Biochemist: The target is a DUF4256 domain-containing protein from Facklamia hominis: MKVLAGETWPFAGLILLDCYQKAPKERESLCYDQTARLGRKKFPPVSSVLEELAHLGSDLLTPDQYLAIQALLPLDEKGSSWLLTPPAIRELGGALFGDYRYQTSFIYHNGTESYYKERGFRTYLLLTDWPKP

The starting design is a 66-residue minibinder: SPEKLFKILVPADLDPSLYEEVYENAHRQGPRYFRRSILKLDEDGSGTITLEEFRRHVEIVPVPVQ

Backbone model:
């Protein structure tokens, strides 16, 4: 496994990363954020990705971080994951997710209110002050 | 046998003698995160997952450095 020359590590340090093969049920069937959830007329999910992130105290992968990880560790070979969506896209009602098919990572979009049974989210924690001599 | 739910990505040139400290650091930093993410090890949600239990679910993965 190799990081290509000229690429930078897109994290400020070491990370602890979700690598589940099948998302826990609590991670699936969530739309992107609270505004999208409260705006649904039918079948609103019980929570949203950003609401869950606030409870976890962890971070959502950006598309660039997701692609960097996928080059090292393919994730979402059968499911998909919501990604931290740029404000410009969110303001227009969209959100990003990714998966891995055909030995290739893909970034897609959907409405912030959408959700799927097999779409979850992955988080990471930045590990600080470590290791020390 | 539990699935490896988490990986810690470290530079490939990190001295392996430091890996125990990596596990200890990660274990200290995320009790709320572990509770919500490693549900089967802590049924009451107290955040009292031992370092030993944590290590069974976490793998250190060295990654190439530039």
């Amino acid at each position: 496994m190799k990081v290509l020359a000229g690429e930078t590590w897109p994290f400020a340090g070491l990370i602890l990363l979700d690598c589940y093969q099948k998302a826990p049920k609590e991670r699936e069937s969530l739309c992107y954020d609270q505004t999208a959830r409260l705006g649904r007329k039918k079948f609103p999910p019980v929570s949203s990705v950003l609401e869950e992130l606030a409870h976890l105290g962890s971070d959502l992968l950006t598309p660039d971080q997701y692609l960097a990880i996928q080059a090292l560790l393919p994730l979402d070979e059968k499911g998909s994951s919501w990604l931290l969506t740029p404000p410009a896209i969110r303001e227009l009602g969209g959100a990003l997710f990714g998966d891995y098919r055909y030995q290739t990572s893909f970034i897609y979009h959907n409405g912030t209110e959408s959700y799927y049974k097999e779409r979850g989210f992955r988080t990471y924690l930045l590990l600080t002050d470590w290791p020390k001599p | 046998s539990p699935e490896k739910l988490f990986k810690i990505l470290v530079p490939a040139d990190l001295d392996p003698s430091l890996y125990e400290e990596v596990y200890e650091n990660a274990h200290r930093q995320g009790p709320r995160y572990f509770r919500r993410s490693i549900l089967k090890l802590d049924e009451d949600g107290s955040g009292t997952i031992t370092l030993e239990e944590f290590r069974r679910h976490v793998e250190i993965v060295p990654v190439p450095v530039q």

Where do they meet?

Structural biologist: The binder's first strand pairs with the target's I15–C19 stretch through backbone hydrogen bonds. Its first helix lies against target L16, L127 and W130, with polar links to target R27, E52 and T123. All structures and outcomes here are computed predictions, so real binding may differ.

Biochemist: Taking that design as the template, our running best, what does L9A do?

Structural biologist: Predicted affinity is far lower. In the first strand, leucine touches target W9 and I15. Alanine keeps the W9 contact and the backbone bond to I15 but no longer packs against I15, suggesting that strand pairing needs side-chain bulk behind it.

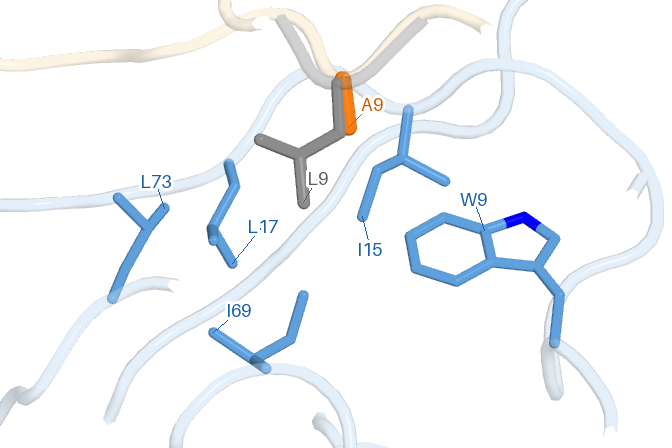
L9A beside target W9 and I15, with the old side chain gray, the new one orange and target residues blue. Dashes in these pictures mark polar contacts in a single prediction; the text counts only contacts that most of the models share.

Biochemist: What about L18M/A26I, in the first helix?

Structural biologist: That variant ranks worse. Methionine rests against target W130, which leucine only grazed, and isoleucine meets target L127 as alanine did. A branched side chain may crowd position 26, but neither change is isolated.

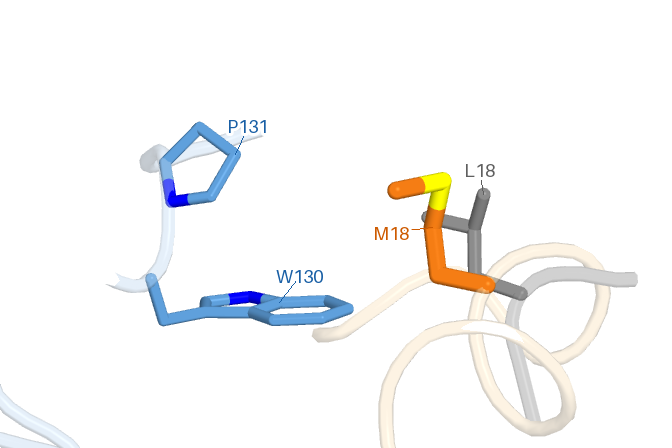
L18M with target W130 and P131.

Biochemist: And F6H/N25K?

Structural biologist: Predicted binding is greatly reduced. In the strand, histidine hydrogen-bonds to target D18 but loses phenylalanine's contact with target L16. The helical lysine stays against target W130 and bonds to the target's D129 backbone. Possibly these polar links cannot repay uncovering a hydrophobic residue.

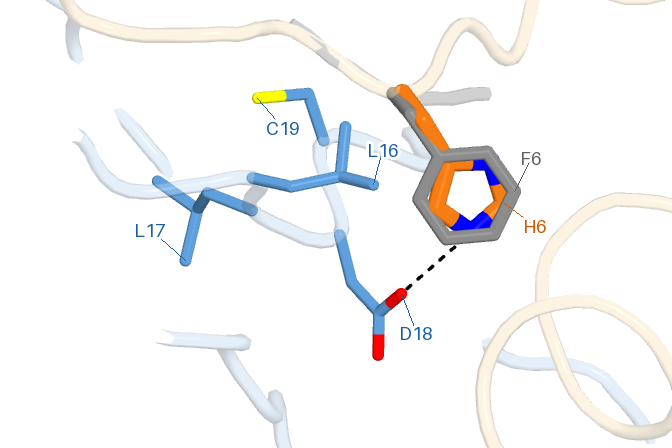
F6H with target L16 and D18.

Biochemist: How does L5M/Y33H fare?

Structural biologist: It is predicted to be tolerated, without gain. In the opening loop, methionine retains the backbone bond to target C19 but leaves target Y20. In the helix, histidine trades tyrosine's contacts with target L16, S58 and T123 for target L125 and a hydrogen bond to the G57 backbone. The template stays.

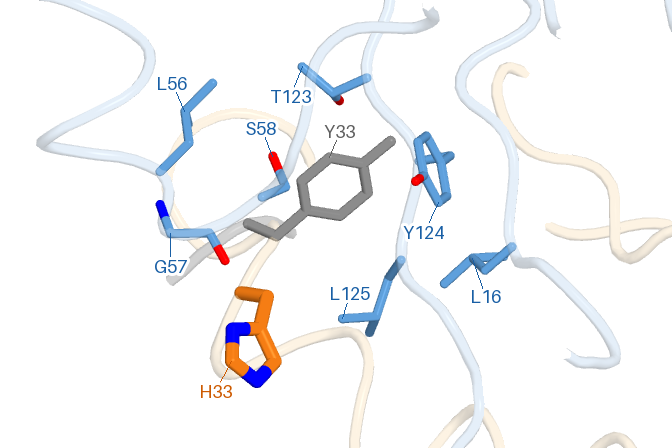
Y33H among target L16, G57, S58, T123 and L125.

Biochemist: What happens with L14R?

Structural biologist: Predicted binding is essentially unchanged. This loop leucine has no stable partner, whereas arginine reaches target W130 and P133 and bonds to the target's P131 backbone. Ordering a flexible, charged side chain may cost what those contacts earn.

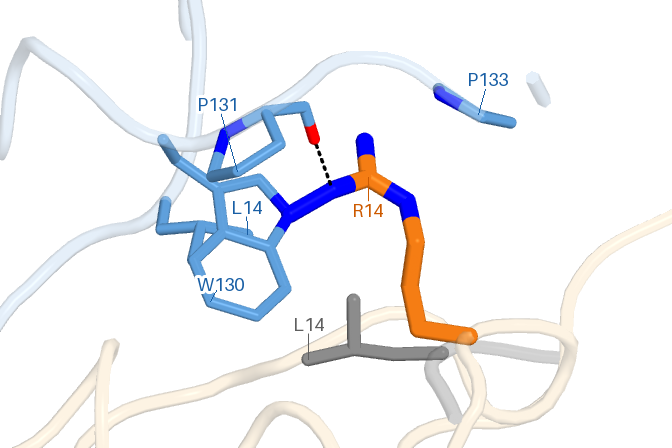
L14R with target W130, P131 and P133.

Biochemist: And L14F/P64E?

Structural biologist: The pair is predicted to be advantageous and becomes the template. Phenylalanine brings the loop against target L14 and W130, a hydrophobic patch suited to a ring. In the tail, glutamate only brushes target L72, much as proline did. Phenylalanine offers the more visible explanation, though the changes come together.

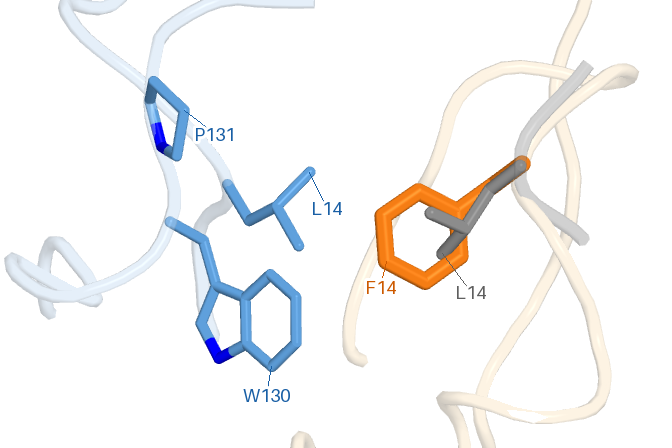
L14F with target L14 and W130.

Biochemist: What does I38L do on that template?

Structural biologist: It ranks about level and is not kept. Unlike isoleucine, this helical leucine reaches target D18, Y20, P24 and R27, while binder V58 loses target L16. Covering a partly charged surface with leucine may offer little.

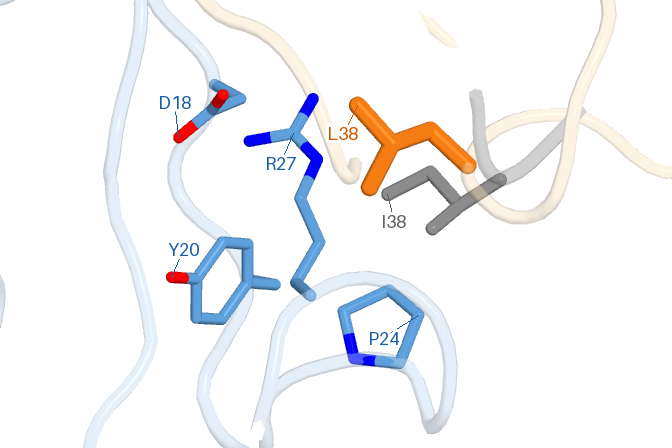
I38L with target D18, Y20, P24 and R27.

Biochemist: What about F14M?

Structural biologist: Predicted affinity hardly moves. Methionine merely skims target L14 and W130, where phenylalanine sits snugly, so the ring's close packing seems dispensable. The template keeps F14.

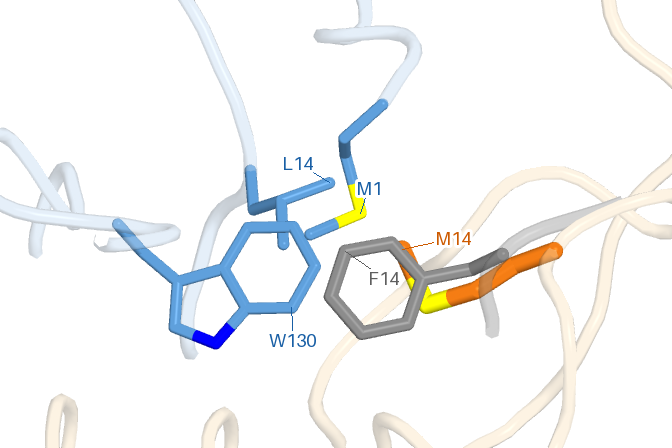
F14M with target M1, L14 and W130.

Biochemist: And Y33I?

Structural biologist: By the model, it is about as likely to bind, and tyrosine stays. Isoleucine gives up hydrogen bonds to target D18 and T123, keeps target S58 and adds target L56 and L125. Hydrophobic contact apparently can replace polar bonding in this mixed patch.

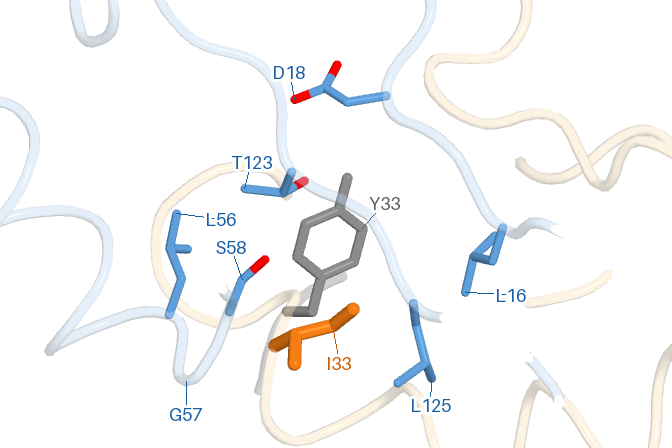
Y33I among target D18, L56, S58, T123 and L125.

Biochemist: How does A26V/E64L compare?

Structural biologist: It is less likely to bind, by the model. Valine touches target L16 as well as L127, but binder Q29 loses target L127 and binder V58 loses target L16. Residue 64 remains peripheral, grazing target L4 instead of L72. Bulk at 26 may displace neighbors, although the tail change could contribute.

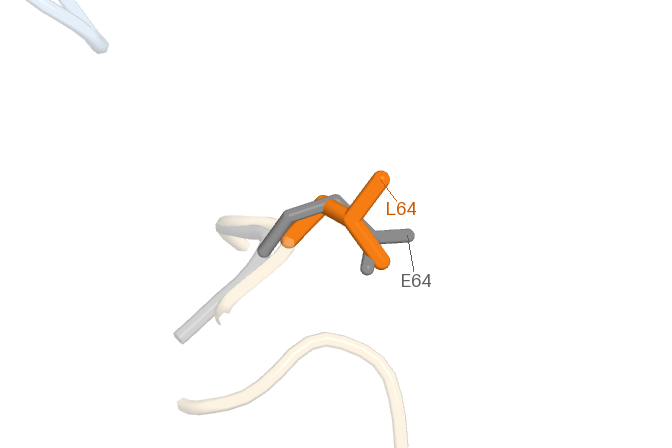
E64L, with no target residue near enough to draw.

Biochemist: What does G30A do?

Structural biologist: The change is predicted to be neutral and is left out. Both residues lie at the edge of contact with target L125. Alanine generally stabilizes helices relative to glycine, but no benefit shows here.

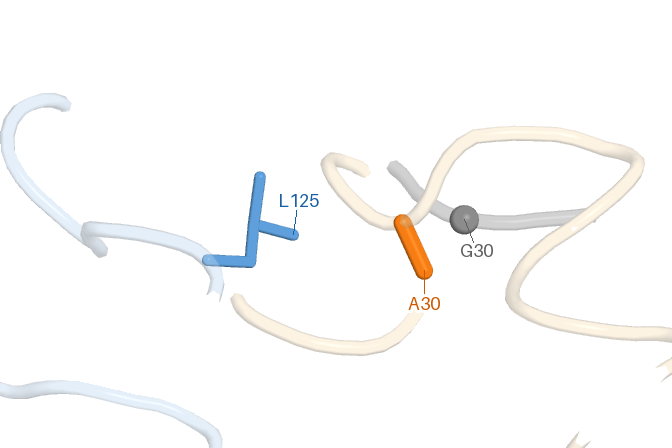
G30A with target L125.

Biochemist: And L5R?

Structural biologist: Predicted binding is improved, making this the template. Arginine preserves leucine's backbone bond to target C19, lies along target D18 and Y20, and forms a salt bridge with that aspartate. These gains probably outweigh repulsion from nearby target R27.

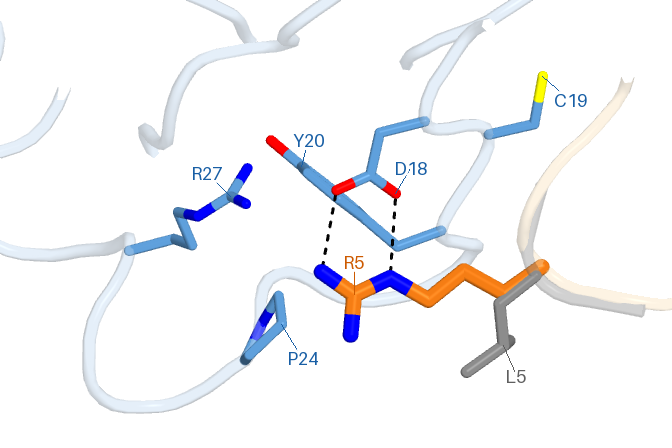
L5R with target D18, C19, Y20 and R27.

Biochemist: What about F6Y/V65I?

Structural biologist: The variant ranks much the same, so neither change carries forward. Tyrosine covers target L16 and D18 like phenylalanine, and the tail isoleucine meets target W9 like valine. Similar chemistry seems to do the same jobs.

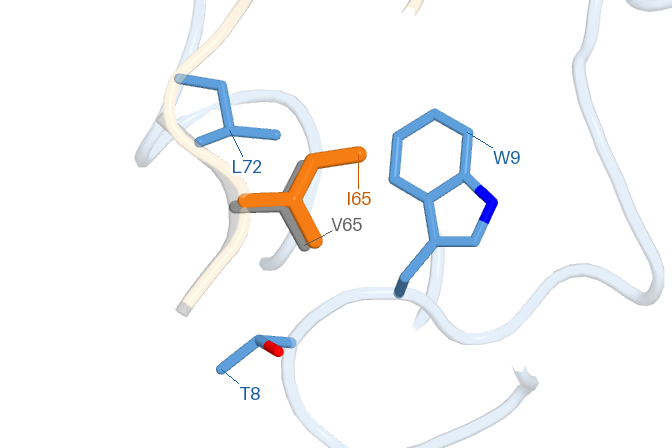
V65I with target T8, W9 and L72.

Biochemist: How does L18F/F54L fare?

Structural biologist: Predicted affinity is higher, and both changes enter the template. Yet residue 18 loses target W130, and residue 54, in the second helix, loses target L16, leaving neither with a lasting partner. Binder R36 gains target L56, but the contacts do not really explain the result.

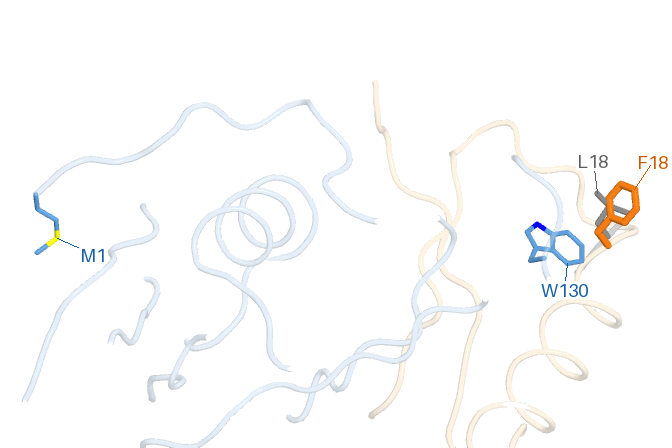
L18F with target M1 and W130.

Biochemist: And I8Y/R36H?

Structural biologist: Together they are predicted to be severely damaging. In the strand, tyrosine adds target L14 and I15 to isoleucine's partners, target L16 and L127. In the helix, histidine keeps target H55 but loses target L56 and arginine's salt bridge to target E52. The lost charge pair, an oversized ring, or both could be responsible.

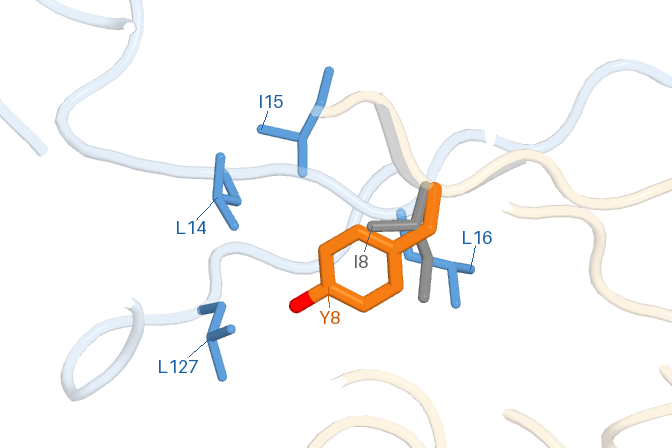
I8Y with target L14, I15, L16 and L127.

Biochemist: What happens with F18I?

Structural biologist: Predicted binding is about unchanged, and F18 remains. Neither side chain holds a consistent target contact. The earlier gain from L18F/F54L therefore seems not to require a ring here.

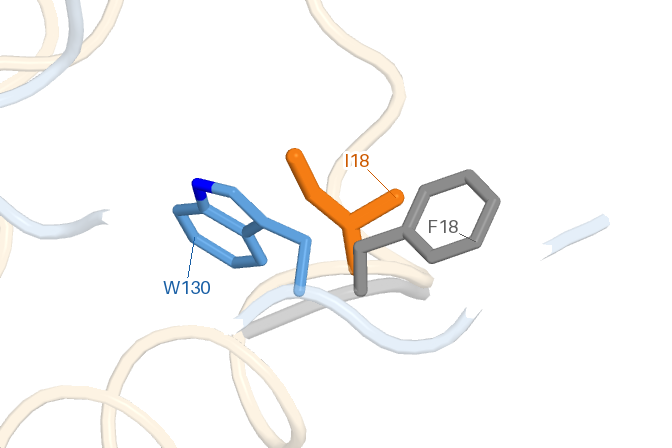
F18I with target W130.

Biochemist: And A26N/R32H?

Structural biologist: That ranks far worse. In the first helix, asparagine stays against target L127 and bonds to the target's T128 backbone, while histidine loses arginine's bond to the target's H55 backbone. The binder shifts, and its F6, Q29 and Y33 lose target L16, L127 and L56, respectively. Either change might drive the movement.

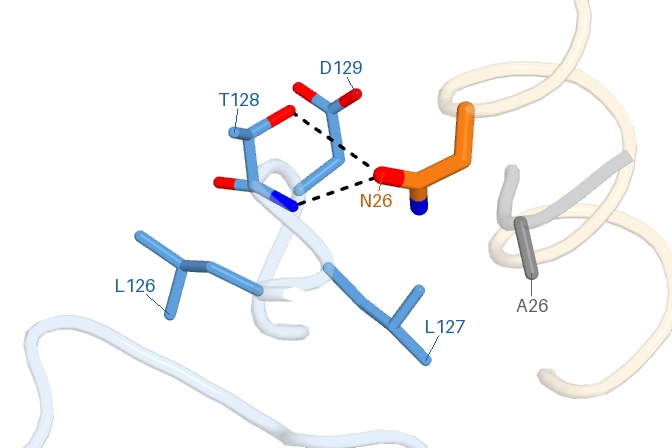
A26N with target L126, L127, T128 and D129, the old binder overlaid on the new pose.

Biochemist: Which design is best overall?

Structural biologist: The one carrying L5R/L14F/L18F/F54L/P64E, which ranks far better than the start and has a confidently predicted interface: SPEKRFKILVPADFDPSFYEEVYENAHRQGPRYFRRSILKLDEDGSGTITLEELRRHVEIVPVEVQ

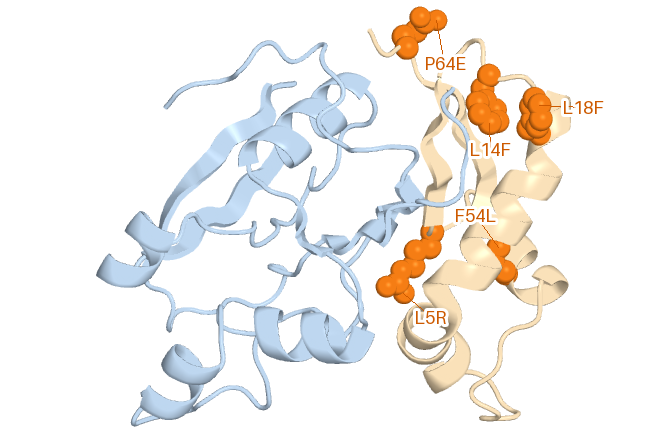
The final complex, with the target pale blue, the binder pale orange and side chains that differ from the start as orange spheres.

Biochemist: So what does this target want from a binder?

Structural biologist: The predictions favor backbone pairing through binder positions 5, 7 and 9, supported by hydrophobic side chains over target W9, L14 and L16. That means leucine rather than alanine at 9, probably phenylalanine or tyrosine at 6, and the retained I8 and V10. Arginine at 5, facing target D18, is the one gain traced to a single change.

Along the helix, they favor a small A26 against target L127, R32 toward the target's H55 backbone and R36 opposite target E52, although that evidence comes from paired changes. Binder F34 covers target L16 and L125, while positions 14 and 33 accept varied side chains. L14F/P64E and L18F/F54L are favored as pairs.

The predictions argue against shrinking residue 9 and, less certainly, against enlarging 8 or 26 or placing histidine at 6, 32 or 36. Extra contacts alone do not reliably raise predicted affinity.